Side-chain replacements in a nanobody designed against alanine–glyoxylate transaminase

The target is alanine–glyoxylate transaminase from Teladorsagia circumcincta.

Target sequence: MSDSREGLQYLFKTKSNYTFAVSGTGHAGMECALVNLLERGDVFLVVEIGIWGKRAADLGSRMGATVHTVTAPHGQAVEKEAIEEALAKYKPAVLFVCHGESSTGVQQPLDGLGEACARHGTLLLVDTVASIGGAEFRMDEWGVDCVYAATQKVLNAPPGLAPISFSDKAV

Starting nanobody, numbered sequentially along the chain: QVQLVETGGGLVQPGGSLRLSCTASGFTSSNYLMTWYRQAPGKQRELVAVILYSLGLANYTDSVRGRFTISRDNTKNMVYLQMNSLKPEDTAVYYCNVLGSSSWGQGTQVTVSS

This is the structural model for those sequences.
Amino acid sequence: MSDSREGLQYLFKTKSNYTFAVSGTGHAGMECALVNLLERGDVFLVVEIGIWGKRAADLGSRMGATVHTVTAPHGQAVEKEAIEEALAKYKPAVLFVCHGESSTGVQQPLDGLGEACARHGTLLLVDTVASIGGAEFRMDEWGVDCVYAATQKVLNAPPGLAPISFSDKAV
Amino acid sequence: QVQLVETGGGLVQPGGSLRLSCTASGFTSSNYLMTWYRQAPGKQRELVAVILYSLGLANYTDSVRGRFTISRDNTKNMVYLQMNSLKPEDTAVYYCNVLGSSSWGQGTQVTVSS
Repeated sequence: MSDSREGLQYLFKTKSNYTFAVSGTGHAGMECALVNLLERGDVFLVVEIGIWGKRAADLGSRMGATVHTVTAPHGQAVEKEAIEEALAKYKPAVLFVCHGESSTGVQQPLDGLGEACARHGTLLLVDTVASIGGAEFRMDEWGVDCVYAATQKVLNAPPGLAPISFSDKAV
Repeated sequence: QVQLVETGGGLVQPGGSLRLSCTASGFTSSNYLMTWYRQAPGKQRELVAVILYSLGLANYTDSVRGRFTISRDNTKNMVYLQMNSLKPEDTAVYYCNVLGSSSWGQGTQVTVSS
């Protein structure tokens, strides 16, 4: 366990001790993140740039969260200013962002988003299933509170695992 | 929602042991992170241990590492905290919860006193 955890900590660029692997695909990672970060009645904000954002919004709604979305025209990332306006307006417990949206090919910039979430008391959740290993990701430096991926993308490990890490703030 | 009830607290001498139990119901997923927190009088609640319920993977705050063990029994829907080598500093009300839940039970009192 410790050797595997250290590899996942390196992958996500985190020192977090709350770094695990759950059984399943990226969907299992998403479910693990949401069942542990949201409770009924929480406000959940989703940067919806493709199918993964739609799935996160649907799962949050099924869990009883009040879900809001921030969107952009198809094939475009959402502007940081629009995200920050939504953070201020809705005061969500959790903001979901898919870093690389495989359904559209869009990469969502994360610059300054961790700081914005911290200012609003919001936990930042990032899906890196399509982006990890191909795009830079630094959990701790970027202020990300929960991240998940899938092993087929990023590790020389058996398929069917979804690495996930939670910040100290999230626990 | 998940319902959690803590039991097993008591008075114990320094160096002693206790096992706390957490009865859980209402699980909708096996991927909950189950936790033990504690709160001493006049202090903020602090995380003690966490376990990924599905696989039994655990971690601990540094002050209890090597002395406390969190575990679960899938067949009984139970989460446990085995506390060994207890110190007066471990005196607190102990709470079991799901990570991220804002709903807290009454907890169970652990008092370590000579």

All structures and binding outcomes here are computed predictions, and none has been tested by experiment.

1. The first variant makes the replacement G100R in the nanobody's CDR3, where the glycine only grazes target N36 and E39. Predicted binding is stronger than for the starting design. The arginine lies against target N36, L37 and L123, so its long side chain probably covers surface that glycine leaves bare. This variant becomes the template, the design on which further replacements are made.

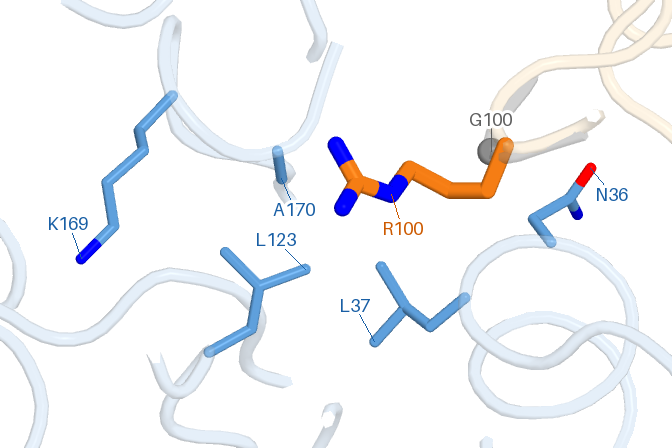
G100R beside target N36, L37 and L123, with the old residue in gray, the new one in orange and target residues in blue. Each close-up shows one of several predicted models, with close polar atoms joined by dashes; some don't hold up in repeat predictions, and the text doesn't count them.

2. L33E alters a CDR1 leucine that rests against target F20, N36 and F166 and hydrogen-bonds to N36 through its backbone. The result is a large predicted loss, and the template is kept. The model cannot place this variant on the target with confidence. A likely cause is the cost of burying a carboxylate against the phenylalanines, which cannot compensate for the water it must shed.

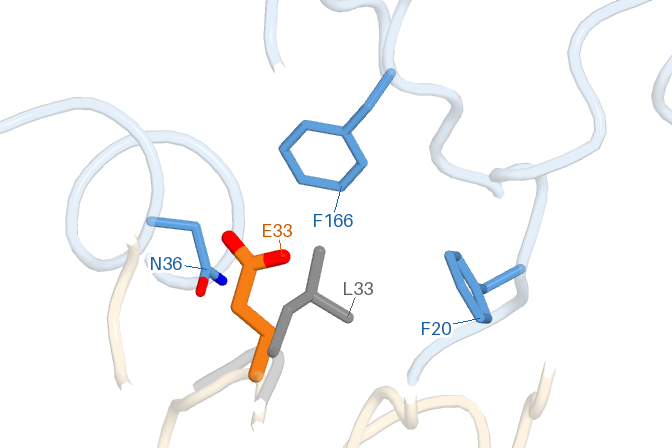
L33E laid onto the earlier design's pose, with target F20, N36 and F166.

3. R100L and S101N are made together in CDR3. In the template, R100 contacts target N36, L37 and L123, while S101 brushes E39. The variant comes out far behind in the prediction and is dropped. No reliable binding arrangement emerges, so there are no new contacts to interpret. Losing the arginine's reach and charge may matter, but its effect cannot be separated from that of the asparagine.

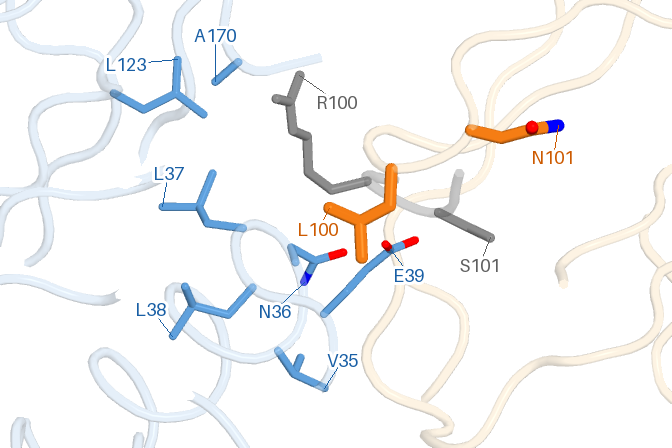
R100L and S101N near target N36, L37, E39 and L123.

4. L55T and L57E replace leucines in CDR2. L55 touches target V22, and L57 has only marginal contact with F20 and A21. The pair is predicted to strengthen binding, and both replacements enter the template. T55 merely skims target A21 and S23, whereas E57 settles against F20 and hydrogen-bonds to the backbone of A21. A closer fit along this target strand may explain the gain, although neither replacement is tested alone.

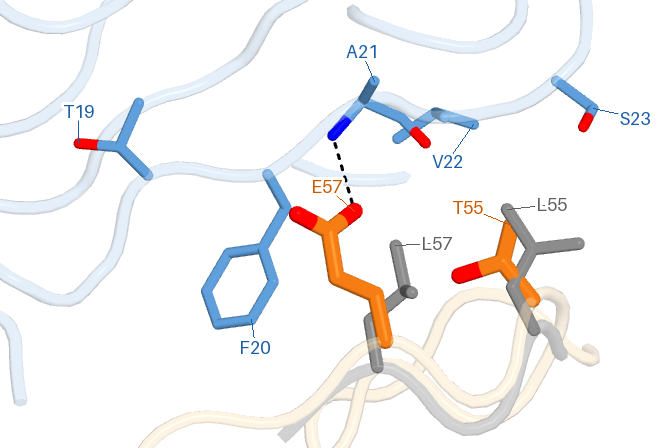
L55T and L57E alongside target F20, A21, V22 and S23.

5. R100Y and S101D change the arginine, now lying against target N36 and L37, and the serine at the fringe of E39. Predicted binding is much weaker, so the template stands. Y100 keeps the arginine's contacts and also reaches target L123, but D101 puts a negative charge close to E39. Repulsion is a plausible cause, perhaps compounded by removing the positive charge at nanobody position 100.

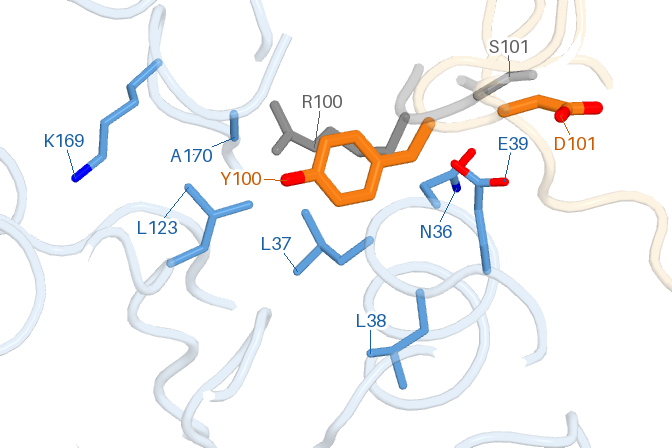
R100Y and S101D with target N36, L37, E39 and L123.

6. Y32D in CDR1 is combined with R100K. The tyrosine rests on target V35, and the arginine on N36 and L37. This combination is expected to hurt badly and is not retained. D32 hardly reaches target V35 or N36, while K100 hydrogen-bonds to the V35 backbone and touches N36, L38 and E39. Nanobody N59 picks up target R5, but N31 loses its hydrogen bond to target E31, and framework L47 leaves target V171. The short, charged aspartate probably covers the valine poorly, although both replacements could contribute.

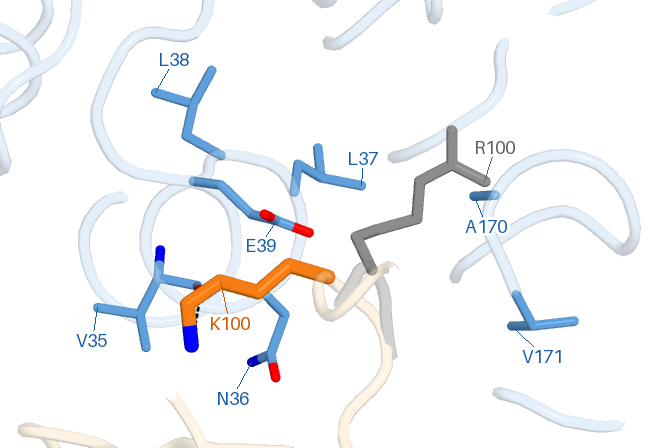
R100K among target V35, N36, L37, L38 and E39.

7. S101M lengthens the CDR3 serine that has only glancing contact with target E39. Predicted binding is essentially unchanged, and the template keeps its serine. The methionine does lie against E39, but a nonpolar side chain probably gains little from a charged neighbour.

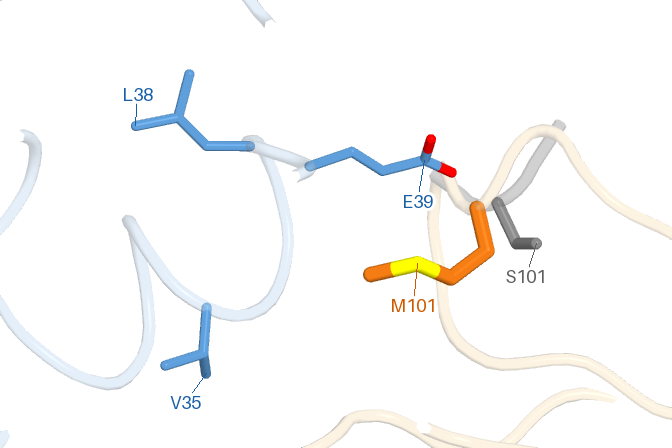
S101M near target V35, L38 and E39.

8. N59Q in CDR2 is paired with R100K. N59 touches target N17 and hydrogen-bonds to its backbone, while R100 contacts N36 and L37. The variant comes out ahead in the prediction and becomes the template. Q59 gives up the hydrogen bond but spreads across target R5, N17 and Y18. K100 lies along target L37 and L38 and forms a salt bridge with D42. Lysine seems suited to this spot, with a hydrocarbon stem for the leucines and a charged tip for the aspartate, though the gain belongs to the pair. Its presence here also makes Y32D the likelier source of the loss in variant 6.

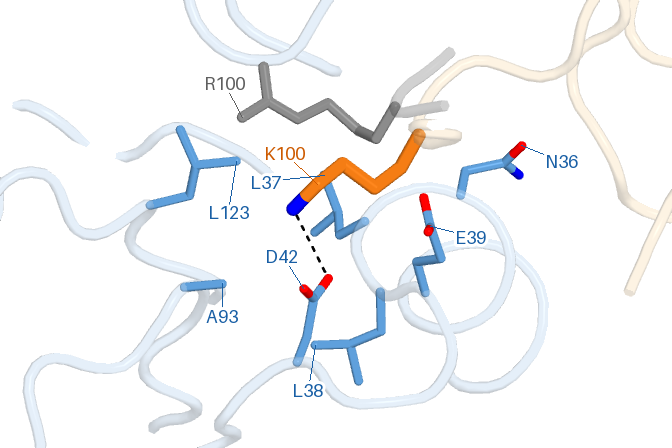
R100K with target L37, L38, E39 and D42.

9. S29N and S102Y replace serines in CDR1 and CDR3. S29 hydrogen-bonds to target E31, and S102 bonds to E39 through both backbone and side chain. A large predicted loss follows, leaving the template as it is. N29 only grazes target E31 and V35. Y102 keeps the backbone bond, leans on E39 and D42 and hydrogen-bonds to D42, while nanobody K100 loses its salt bridge. The tyrosine may compete with the lysine for D42, and its new contacts apparently do not repay the polar bonds lost.

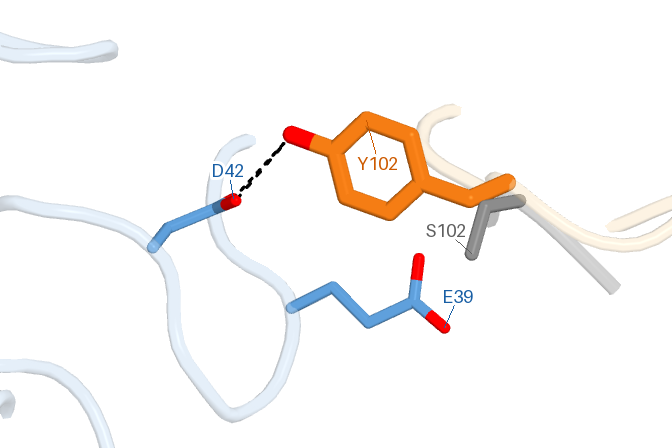
S102Y beside target E39 and D42.

10. S29G and S102G remove the side chains of the same serines, which bond to target E31 and E39 respectively. Predicted binding is far weaker, and the variant is discarded. G29 makes no lasting contact, and G102 keeps only the backbone bond to E39. Nanobody K100 shifts toward target N36, losing L38 and the D42 salt bridge. Since both larger and smaller residues fare poorly, at least one serine probably matters for its well-placed hydroxyl, and glycine may also loosen the loops.

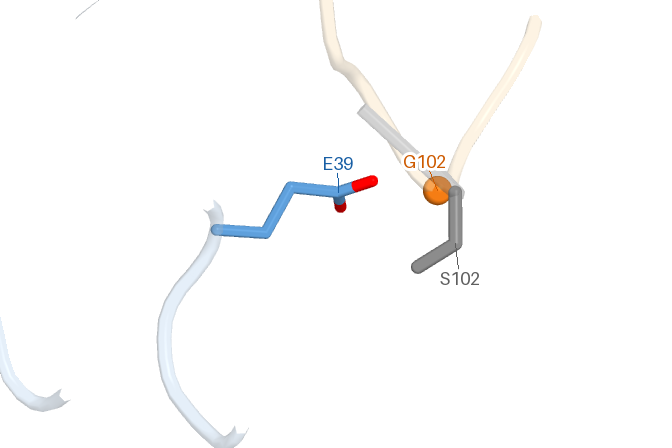
S102G next to target E39.

11. L99Y and S101R both fall in CDR3. L99 sits against target N36, F166 and V171, and S101 now makes a backbone hydrogen bond to E39. The pair is predicted to weaken binding and is not carried forward. Y99 keeps the leucine's contacts, adds target A170 and hydrogen-bonds to the backbone at S167 and V171. R101 bonds to the target backbone at V35 and L38 and touches E39. However, nanobody K100 loses L38 and its salt bridge to D42, suggesting that bulky neighbours displace it at a cost greater than their added contacts recover.

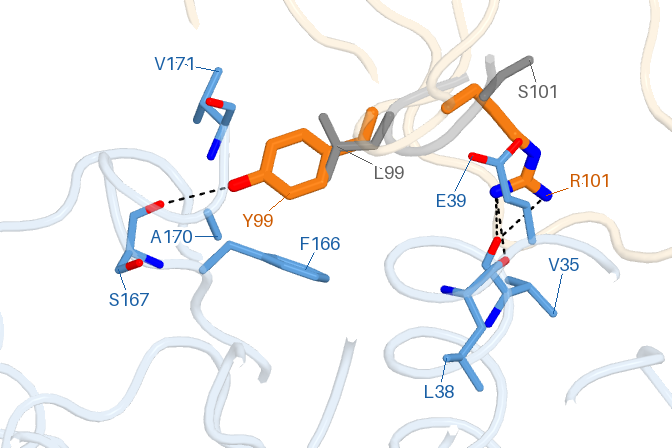
L99Y and S101R with target V35, L38, E39, F166, S167 and V171.

12. L33I is combined with K100G. The leucine contacts target F20, N36 and F166, and the lysine touches L37 and L38 while pairing with D42. The variant falls behind in the prediction, so both template residues stay. I33 preserves the leucine's contacts, including the backbone bond to N36, whereas G100 scarcely reaches target N36 and E39. The missing lysine is the more likely cause, in keeping with the gain on replacing glycine in variant 1.

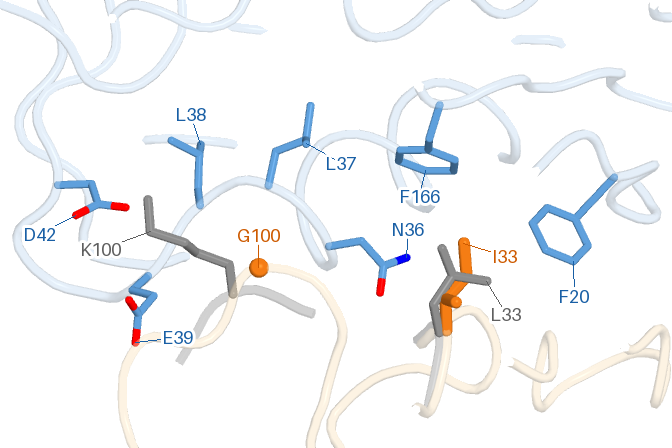
L33I and K100G with target F20, N36, L37, L38, D42 and F166.

13. L33A and L99Q replace leucines that both touch target N36 and F166, with L33 also reaching F20 and L99 reaching V171. Together they are expected to hurt severely, and neither is kept. The prediction settles on no dependable complex. Shrinking one leucine and making the other polar probably strips the cover from a shared hydrophobic patch, though their separate effects are unknown.

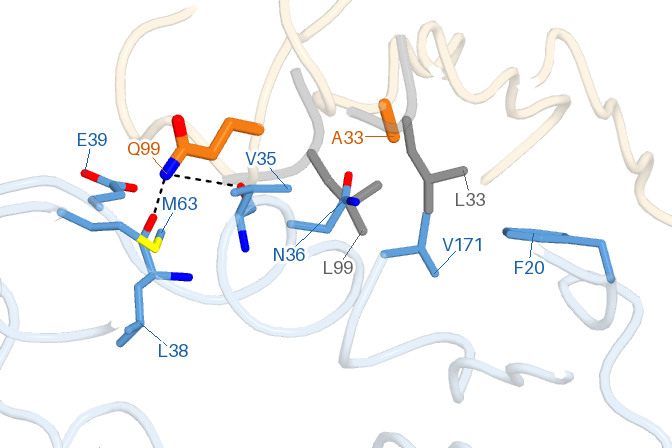
L33A and L99Q near target F20, V35, N36 and V171.

14. V50Y in CDR2 is made with S102Y. V50 touches target Y18, and S102 hydrogen-bonds to E39. The predicted loss is large, and the template remains. Y50 contacts target Y18 and F20, but Y102 lies against E39 without hydrogen-bonding to it, and nanobody E57 loses its bond to the A21 backbone. Crowding in CDR2 may contribute, as may the loss of S102, which is also replaced in variants 9 and 10.

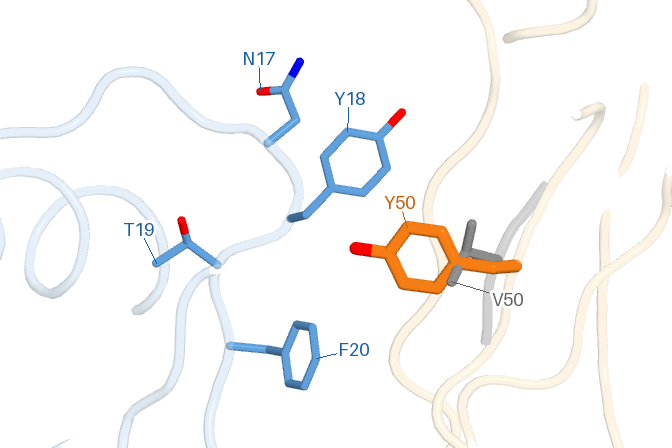
V50Y beside target N17, Y18 and F20.

15. E57I and Q59S alter CDR2. E57 touches target F20 and bonds to the A21 backbone, while Q59 spans R5, N17 and Y18. The variant comes out about level in the prediction and is not adopted. I57 contacts target M1 and F20, S59 touches Y18 and F20 and bonds to the N17 backbone, and nanobody A58 gains a backbone bond to target R5. These contacts appear to offset those lost, so neither the glutamate nor the glutamine seems indispensable.

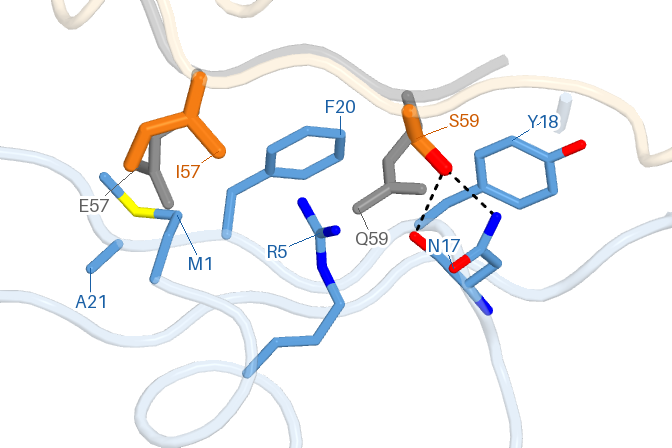
E57I and Q59S with target M1, R5, N17, Y18, F20 and A21.

16. Y32M and L33F change adjacent CDR1 residues. Y32 rests on target V35, and L33 on F20, N36 and F166. There is no appreciable predicted gain or loss, and the template is retained. Both new residues reproduce the old contacts, including the backbone bond to N36. Elsewhere, nanobody S29 picks up target V35, and L52 loses target V22. These positions seem to need hydrophobic bulk more than one exact shape.

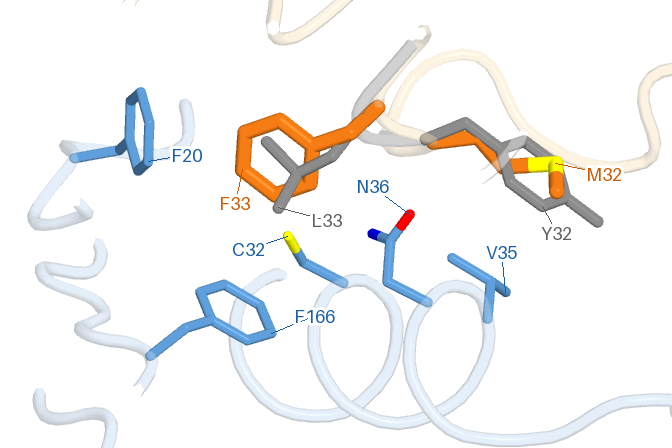
Y32M and L33F against target F20, V35, N36 and F166.

The best design overall is variant 8, which differs from the start by L55T, L57E, N59Q and G100K. Its interface is modelled with confidence, and its predicted binding is far stronger than that of the starting nanobody.

Final sequence: QVQLVETGGGLVQPGGSLRLSCTASGFTSSNYLMTWYRQAPGKQRELVAVILYSTGEAQYTDSVRGRFTISRDNTKNMVYLQMNSLKPEDTAVYYCNVLKSSSWGQGTQVTVSS

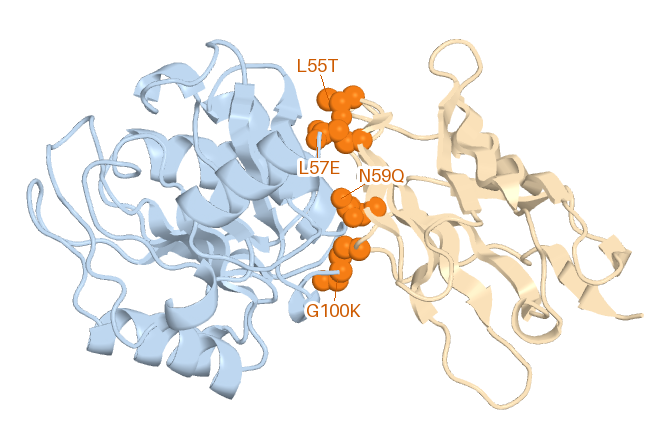
The final complex, with the target in pale blue, the nanobody in pale orange and the side chains that differ from the start as orange spheres.

Against this target, the predictions favor a hydrophobic centre flanked by well-placed polar groups. Nanobody positions 33 and 99 cover target F20, N36, F166 and V171. Leucine serves at both, and phenylalanine appears acceptable at 33. Position 32 suits tyrosine or methionine over target V35. At position 100 the predictions favor a long, positively charged side chain beside target L37, with lysine able to reach D42. Serines at 29 and 102, together with N31, supply hydrogen bonds to target E31 and E39. In CDR2, V50 and L52 meet target Y18, F20 and V22, while positions 57 and 59 allow more than one combination of side chains.

The clearest thing to avoid is an acidic residue at nanobody position 33. Evidence from paired replacements also argues against acids at 32 or 101, glycine at 100, stripping hydrophobic bulk from 33 and 99, and replacing the serines at 29 and 102. Bulky CDR3 residues that add contacts while separating K100 from target D42 are likewise expected to hurt.